# Mutating a minibinder against a grass peptidylprolyl isomerase

The target is a peptidylprolyl isomerase from the grass family, Poaceae, or possibly one domain of it.

Target sequence: MVSELLKTRFEVAQQQANTKGMEQEQDVVLPNGIRHYEMRVGGSDVPRTGDLVVIDLQGRVAGSGREAFVDTFGDGKRPLALVMGSRPYTRGMCEGVEYVLRSMRAGGKRRVVVPPGLAFGDDGADFGEEHVQIPPGATLEYVVQVDKVSIAPA

Starting binder sequence: QSAAEKREALLKRLAKERGVDYDAMYNSEAGIVVANMEKEVAKIKDPEKREARMAQYFDELAEVYQ

Modelled complex:
């Protein structure tokens, strides 16, 4: 009884220490107006143009309280695949998220705030089965996780 | 199996799973990704490397859509 309780507390403490050492939320403001918060630092190499990258993505209009216009997290949902550097994007993905992906690694996770000029601009957009609209001039907030980076062979 | 054969097999499988025809599947998210892969490999001049890269792309993409 007591031994198993202590083992469980040790395992939880070990996992929390590992998570704390891997996830470091900092408010980074980039010159292009993107802000991002490092939730987890990944490993291996960052994506380059031409790499196939698999991500999980949740996107919302910042400050709106509305449902996500895209959300791939969760059991039974399909992640988003993209070829870095290519157009068009799918599923509410945008230029600002791709910019951030270039400094992320597999297993990494960030919260990202994207200004409208790197998202859907003055035109806005309409995504998803519920017709969640992105109004003109909207700033977007994403959670993005890199699941896999398929590096091009030499 | 050639990259073209892998492409057709993957998109036909996905179209069947989704209950749509091949053309609808090609215009969906999966078809957009495949078209972007094709644009990228078109930049590779060596035919053997181009084929190998495209085959690699399809192997990775099929894993995503399992």
């Amino acid at each position: 009884m007591v031994s198993e309780l202590l083992k469980t507390r040790f395992e939880v403490a070990q996992q929390q220490a590992n998570t704390k050492g891997m996830e470091q939320e900092q408010d980074v403001v980039l010159p292009n107006g993107i802000r991002h918060y490092e939730m987890r630092v990944g490993g291996s190499d960052v994506p380059r143009t031409g790499d196939l990258v698999v991500i999980d993505l949740q996107g919302r209009v910042a400050g709106s309280g509305r449902e996500a216009f895209v959300d791939t997290f969760g059991d039974g949902k399909r992640p988003l695949a993209l070829v870095m550097g290519s157009r068009p994007y799918t599923r509410g993905m945008c230029e600002g998220v791709e910019y951030v992906l270039r400094s992320m690694r597999a297993g990494g996770k960030r919260r990202v705030v994207v200004p409208p000029g790197l998202a859907f601009g003055d035109d806005g957009a309409d995504f998803g089965e519920e017709h969640v609209q992105i109004p003109p001039g909207a700033t977007l907030e994403y959670v993005v996780q890199v699941d896999k980076v398929s590096i091009a062979p030499a | 199996q050639s990259a073209a054969e892998k492409r057709e097999a993957l998109l036909k499988r996905l179209a069947k799973e989704r209950g749509v025809d091949y053309d609808a599947m090609y215009n969906s998210e999966a078809g957009i990704v495949v078209a972007n892969m094709e644009k990228e490999v078109a930049k590779i001049k060596d035919p053997e490397k181009r084929e190998a890269r495209m085959a690699q792309y399809f192997d990775e993409l099929a894993e995503v859509y399992q």

Every structure and effect described here is a computed prediction, and none rests on a binding measurement.

## Glu40His

Glu40, in the binder's third helix, lies against the target's Gly50 and Val83. With histidine in its place, predicted binding is about the same, so the starting sequence remains the working design.

His40 keeps the contact with Gly50 and trades Val83 for the target's Thr49, while the binder's Arg53 gains a salt bridge to the target's Asp51. These changes may offset one another, and a negative charge does not seem essential at position 40.

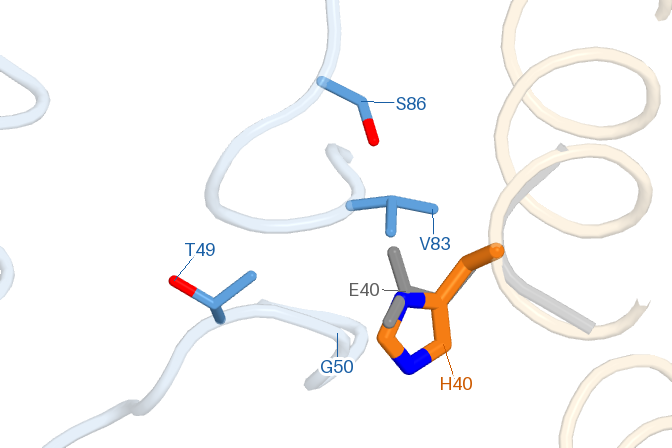
Glu40His beside the target's Thr49, Gly50, Val83 and Ser86, with the old side chain in gray, the new one in orange and target residues in blue. In every panel, a dashed line is a polar contact in that particular model; the text goes by what most predictions agree on, which may be fewer bonds.

## Glu29Leu

Also in the third helix, Glu29 forms salt bridges with the target's Arg78 and Arg91 and rests against Thr90 and Arg91. The leucine variant is far less likely to bind, by the model, and is dropped.

It cannot be placed reliably on the target, so its contacts are unknown. Leucine has no charge to offer the arginines, and the loss of that pairing is the likely cause.

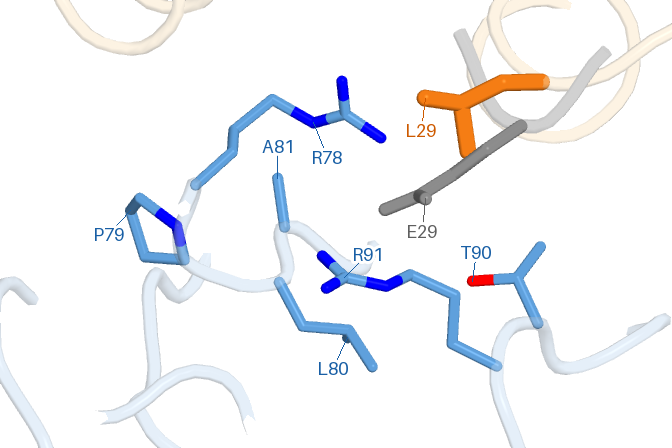
Glu29Leu, with the variant overlaid on the working design's pose, near the target's Arg78, Pro79, Leu80, Ala81, Thr90 and Arg91.

## Gln56Arg

Gln56, in the binder's fourth helix, hydrogen-bonds to the backbone of the target's Ile151 and touches Pro153. Arginine here is expected neither to help nor to hurt, and glutamine stays.

Arg56 lacks the hydrogen bond and only grazes Pro153. Elsewhere, the binder's Asn36 gains a contact with the target's Arg87. The glutamine's hydrogen bond appears dispensable, or at least easily compensated.

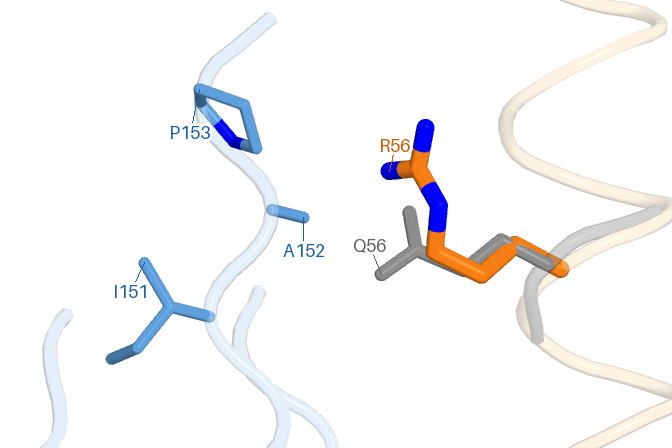
Gln56Arg next to the target's Ile151, Ala152 and Pro153.

## Val33Asp

From the third helix, Val33 makes only glancing contact with the target's Leu52, Ala81 and Val83. Changed to aspartate, it gives a binder that is predicted to bind more weakly, and the mutation is discarded.

Asp33 brushes the target's Ala81 and Thr90. The binder's Glu29 loses contact with Thr90, its Arg18 is no longer close to the target's Arg78, and its Val64 picks up the target's Pro79. Aspartate probably pays a price for shedding water beside a nonpolar patch, and it is also a poor helix former. Even a light contact can restrict which side chains fit.

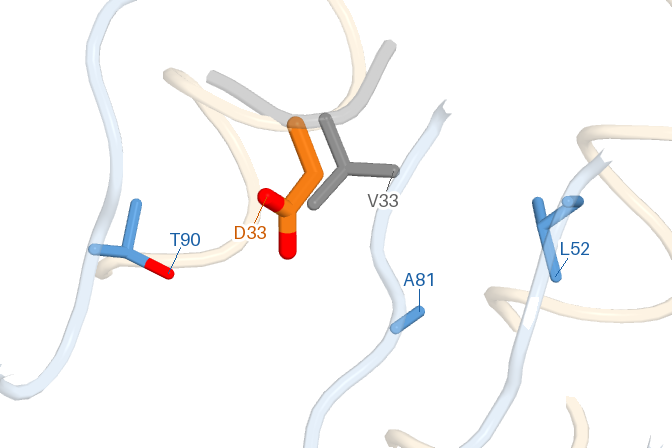
Val33Asp with the target's Leu52, Ala81 and Thr90.

## Met37Glu

One helical turn along, the binder's Met37 leans on the target's Val83. The model makes the glutamate variant less likely to bind, so methionine is kept.

Glu37 only skims the target's Leu52 and Val83, and the neighboring binder residue, Asn36, loses its hydrogen bond to the backbone of the target's Pro88. As at position 33, a carboxylate seems ill suited to facing these hydrophobic side chains, which cannot replace the water around a charge.

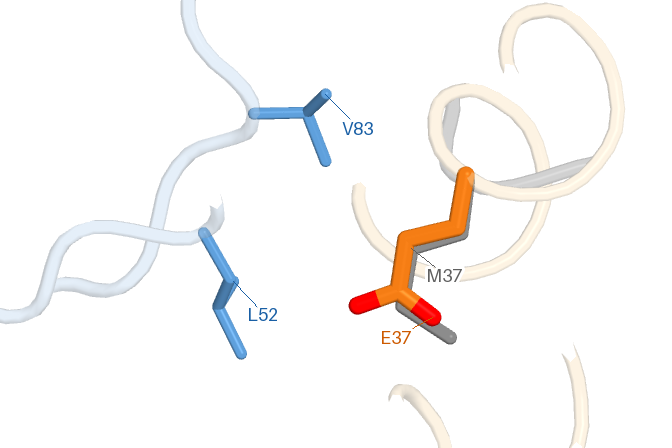
Met37Glu facing the target's Leu52 and Val83.

## Glu29Met

This variant puts a long, flexible methionine in place of the glutamate that pairs with the target's Arg78 and Arg91. The mutation is expected to hurt and is not carried forward.

Met29 holds no lasting contact with the target, and the binder's Glu60 loses its hydrogen bond to the target's Ser150. The binder does gain a salt bridge from Glu17 to Arg78 and a contact from Val33 to Ala81, evidently without making up the loss. Methionine costs less than leucine, but both results suggest that position 29 needs its negative charge.

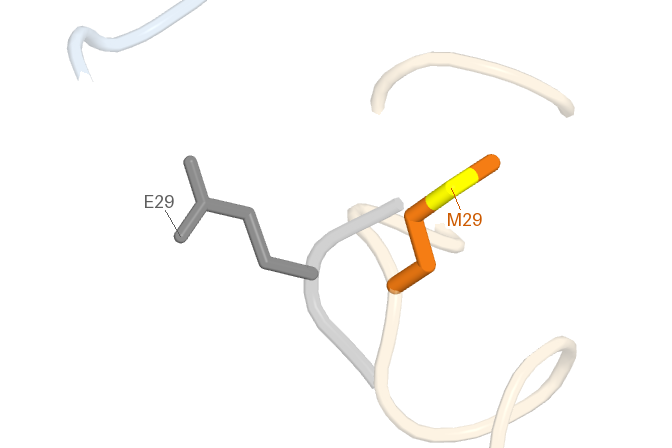
Glu29Met, with the earlier binder overlaid on the variant's pose and no target residue near enough to draw.

## Phe58Leu

Phe58 belongs to the binder's fourth helix and has no consistent contact with the target. With leucine there, the binder is predicted to bind more tightly, and this variant becomes the working design.

Leu58 does not engage the target either, but the binder's Met37 now also reaches the target's Leu52. The smaller side chain may let the helices settle a little differently, though any such effect is indirect and uncertain.

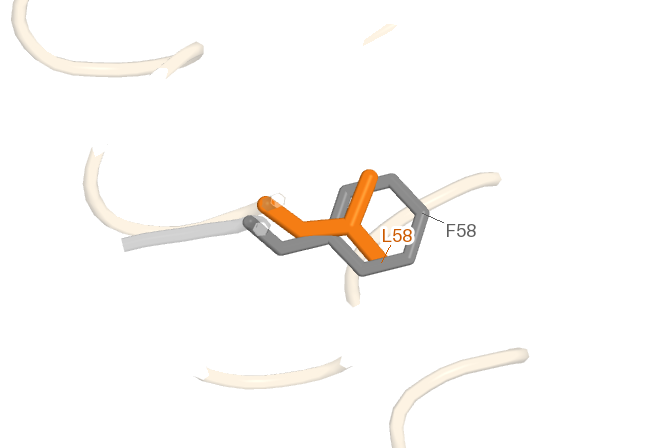
Phe58Leu, with no target residue close enough to show.

## Arg18Glu

In the binder's first helix, Arg18 sits close to the target's Arg78, putting like charges side by side. Swapping it for glutamate is expected to help, and the working design now carries both Phe58Leu and Arg18Glu.

Glu18 forms a salt bridge with Arg78. The likely explanation is that one mutation both removes a repulsion and supplies an attraction, which makes like charges across an interface worth looking for.

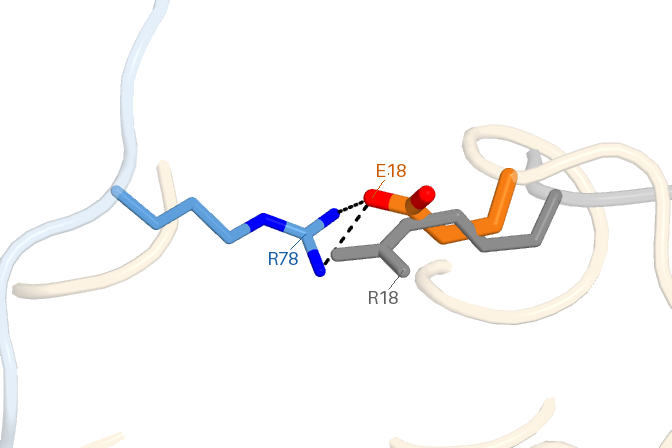
Arg18Glu alongside the target's Arg78.

## Leu58Phe

Leu58, which makes no regular contact with the target, is returned to phenylalanine while Glu18 stays in place. The variant is about as likely to bind, by the model, and the working design keeps leucine.

Phe58 again stays off the target, and the contact between the binder's Met37 and the target's Leu52 disappears. That contact follows the residue at position 58 in both directions, but the predicted benefit does not. Leucine's advantage may therefore depend on the rest of the sequence, or be less secure than it first looked.

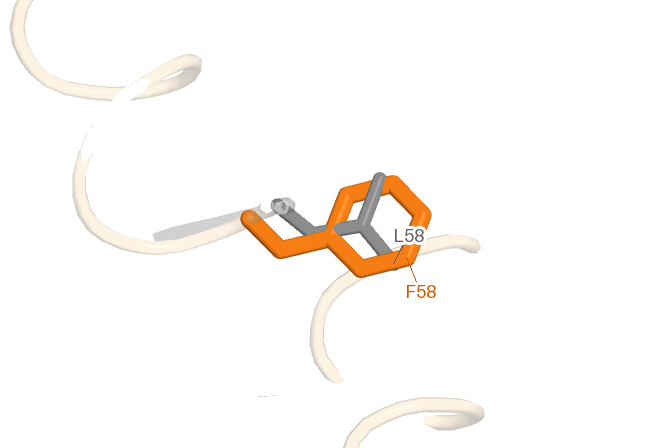
Leu58Phe, with no target residue within drawing range.

## Glu17Pro

In the working design, Glu17 of the first helix also forms a salt bridge with the target's Arg78. Proline at this position is predicted to weaken binding and is rejected.

Pro17 makes no persistent contact, and the binder's Glu18 loses its bridge to Arg78 as well. Proline removes the charge and lacks the backbone NH that a helix uses for hydrogen bonding, so it may distort the stretch that presents Glu18. This variant cannot separate the two effects.

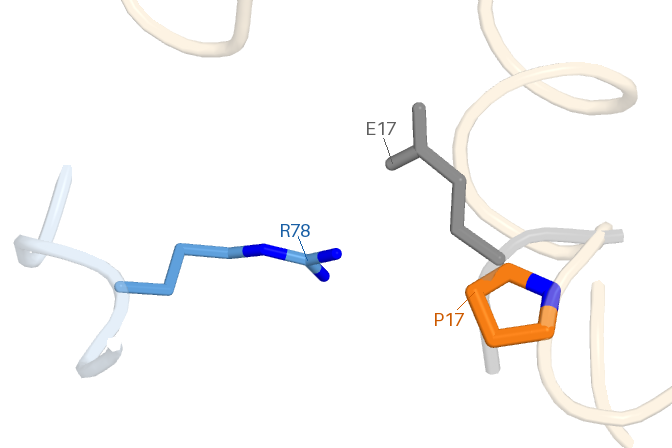
Glu17Pro near the target's Arg78.

## Lys39Arg

Lys39, on the binder's third helix, donates a hydrogen bond to the backbone of the target's Arg87. Arginine leaves predicted binding essentially unchanged, and lysine is retained.

Arg39 makes the same hydrogen bond. Both side chains are long, positively charged donors, so either can presumably serve a backbone carbonyl.

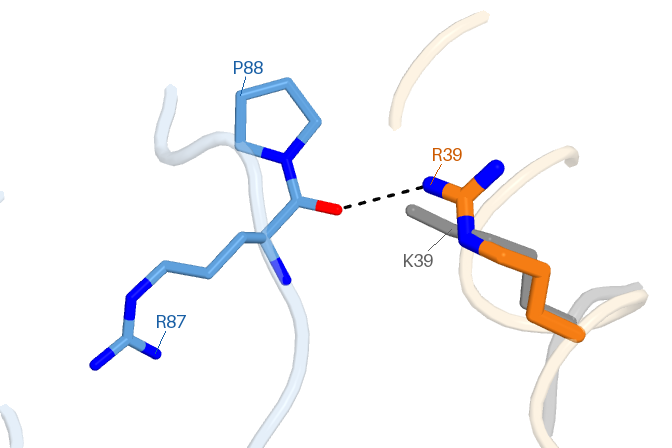
Lys39Arg beside the target's Arg87 and Pro88.

## Gln56Pro

In the current working design, the binder's Gln56 rests against the target's Pro153 from within the fourth helix. A proline here is expected to hurt severely, so the variant is set aside.

The model finds no dependable arrangement for the complex. Since arginine is tolerated while hardly touching the target, losing glutamine's contact is an unlikely explanation. More probably, proline kinks or destabilizes the helix that carries Arg53, Tyr57 and Glu60 to the target.

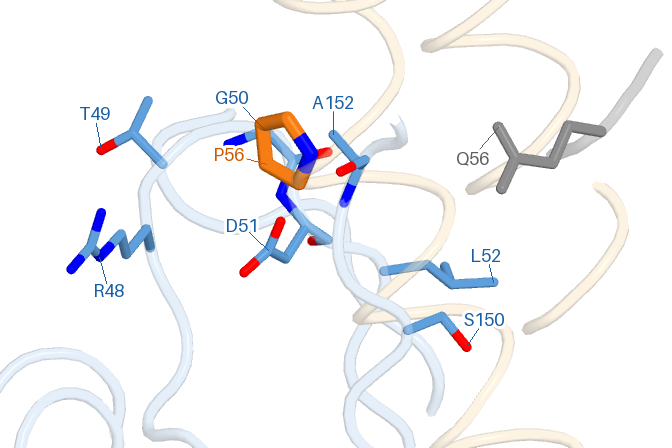
Gln56Pro, with the variant overlaid on the working design's pose, near the target's Arg48, Thr49, Gly50, Asp51, Leu52, Ser150 and Ala152.

## Ser28Thr

Ser28 lies in the binder loop just before the third helix, with no sustained hold on the target. The threonine variant is more likely to bind, by the model, and takes over as the working design.

Thr28 makes no stable contact either, and the binder's Met37 loses touch with the target's Val83. The contacts do not explain the gain. Threonine's extra methyl group might steady the loop leading into Glu29, but that is conjecture.

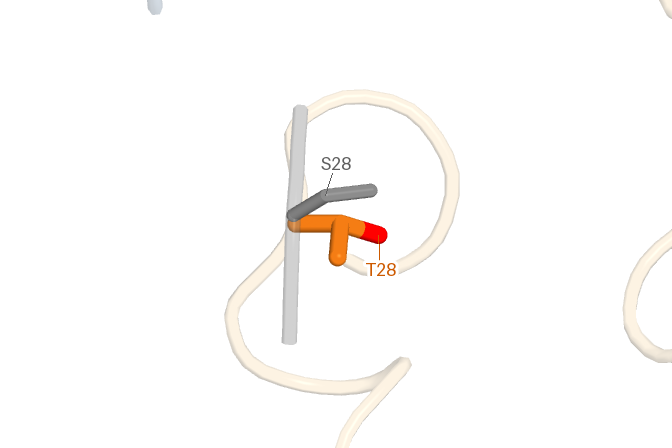
Ser28Thr, with no target residue near enough to be drawn.

## Val20Ile

Val20 is another binder loop residue without regular target contact. Enlarging it to isoleucine makes no real difference to predicted binding, and valine stays.

Ile20 also remains off the target, while the binder's Val64 loses a contact with the target's Pro79. The two branched, nonpolar residues seem interchangeable here, and the lost contact apparently matters little.

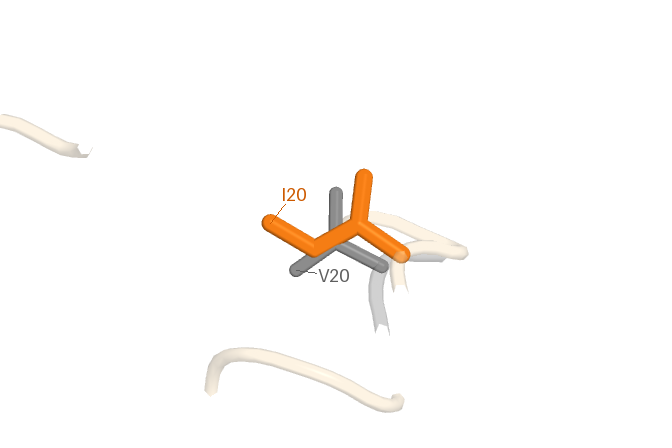
Val20Ile, with no target residue in range.

## Ile32Ser

Ile32, in the binder's third helix, nestles against Pro88 and Thr90 in a target loop. With serine instead, the binder is predicted to bind more weakly, so isoleucine is kept.

Ser32 makes only faint contact with Pro88, and the binder's Asn36 loses its hydrogen bond to that residue's backbone. Serine is probably too small and polar to cover the proline ring. Isoleucine's bulk may also hold the loop where Asn36 can reach it.

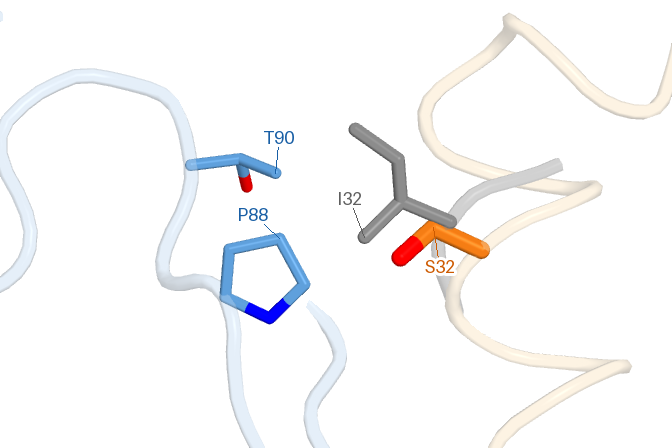
Ile32Ser facing the target's Pro88 and Thr90.

## Glu48Lys

Glu48, in the binder's fourth helix, has no steady partner on the target. Reversing its charge with lysine is expected to have little effect, and the working design is left as it is.

Lys48 finds no partner either. Unlike position 18, this site seems too far from a target charge for the sign to matter.

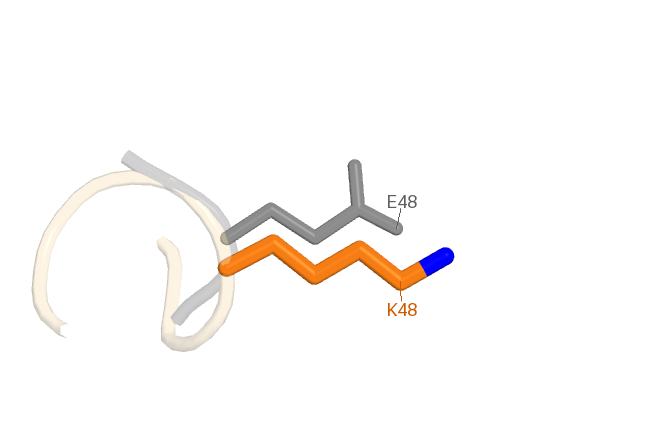
Glu48Lys, with no target residue close enough to appear.

## The resulting design

The best design combines Arg18Glu, Ser28Thr and Phe58Leu. By the model, it is far more likely to bind than the starting sequence, and its interface is predicted with confidence.

Final binder sequence: QSAAEKREALLKRLAKEEGVDYDAMYNTEAGIVVANMEKEVAKIKDPEKREARMAQYLDELAEVYQ

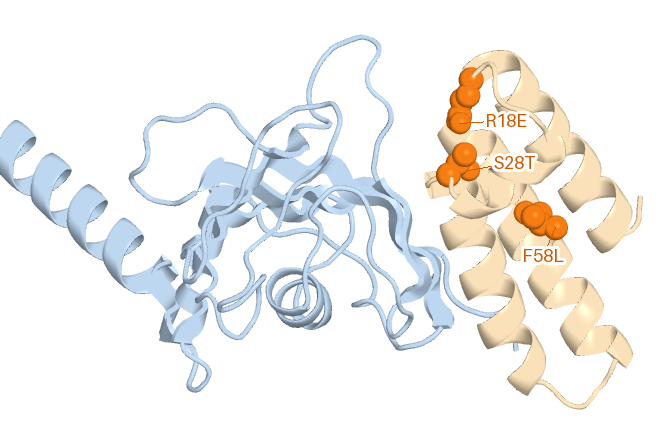
The whole final complex, with the target in pale blue, the binder in pale orange and the side chains that differ from the start as orange spheres.

## What the predictions favor against this target

The predictions favor acidic side chains opposite the target's arginines. In the final design, the binder's Glu18 pairs with Arg78 and its Glu29 with Arg91. Avoid a positive charge at position 18 or an uncharged, nonpolar residue at 29.

Nearby, they favor nonpolar residues on the binder's third helix: a bulky Ile32 against the target's Pro88 and Thr90, Met37 against Leu52, and Val33 bordering the same hydrophobic patch. Acids at 33 or 37 and serine at 32 are expected to hurt. The binder's Asn36 hydrogen-bonds to the Pro88 backbone, a bond lost in some of the poorer variants but never tested directly.

On the fourth helix, the binder's Arg53 and Tyr57 hydrogen-bond to the backbone of the target's Gly50, Glu60 bonds to Ser150, Glu63 pairs with Lys148, Val64 touches Val54 and Pro79, and Tyr65 lies against Arg78. These are modelled contacts that no mutation probes.

Binder positions 20, 39, 40, 48 and 56 each tolerate an alternative, but helical proline is disfavored at 17 and especially at 56. Away from the interface, Thr28 and, less certainly, Leu58 are favored for reasons the contacts leave open.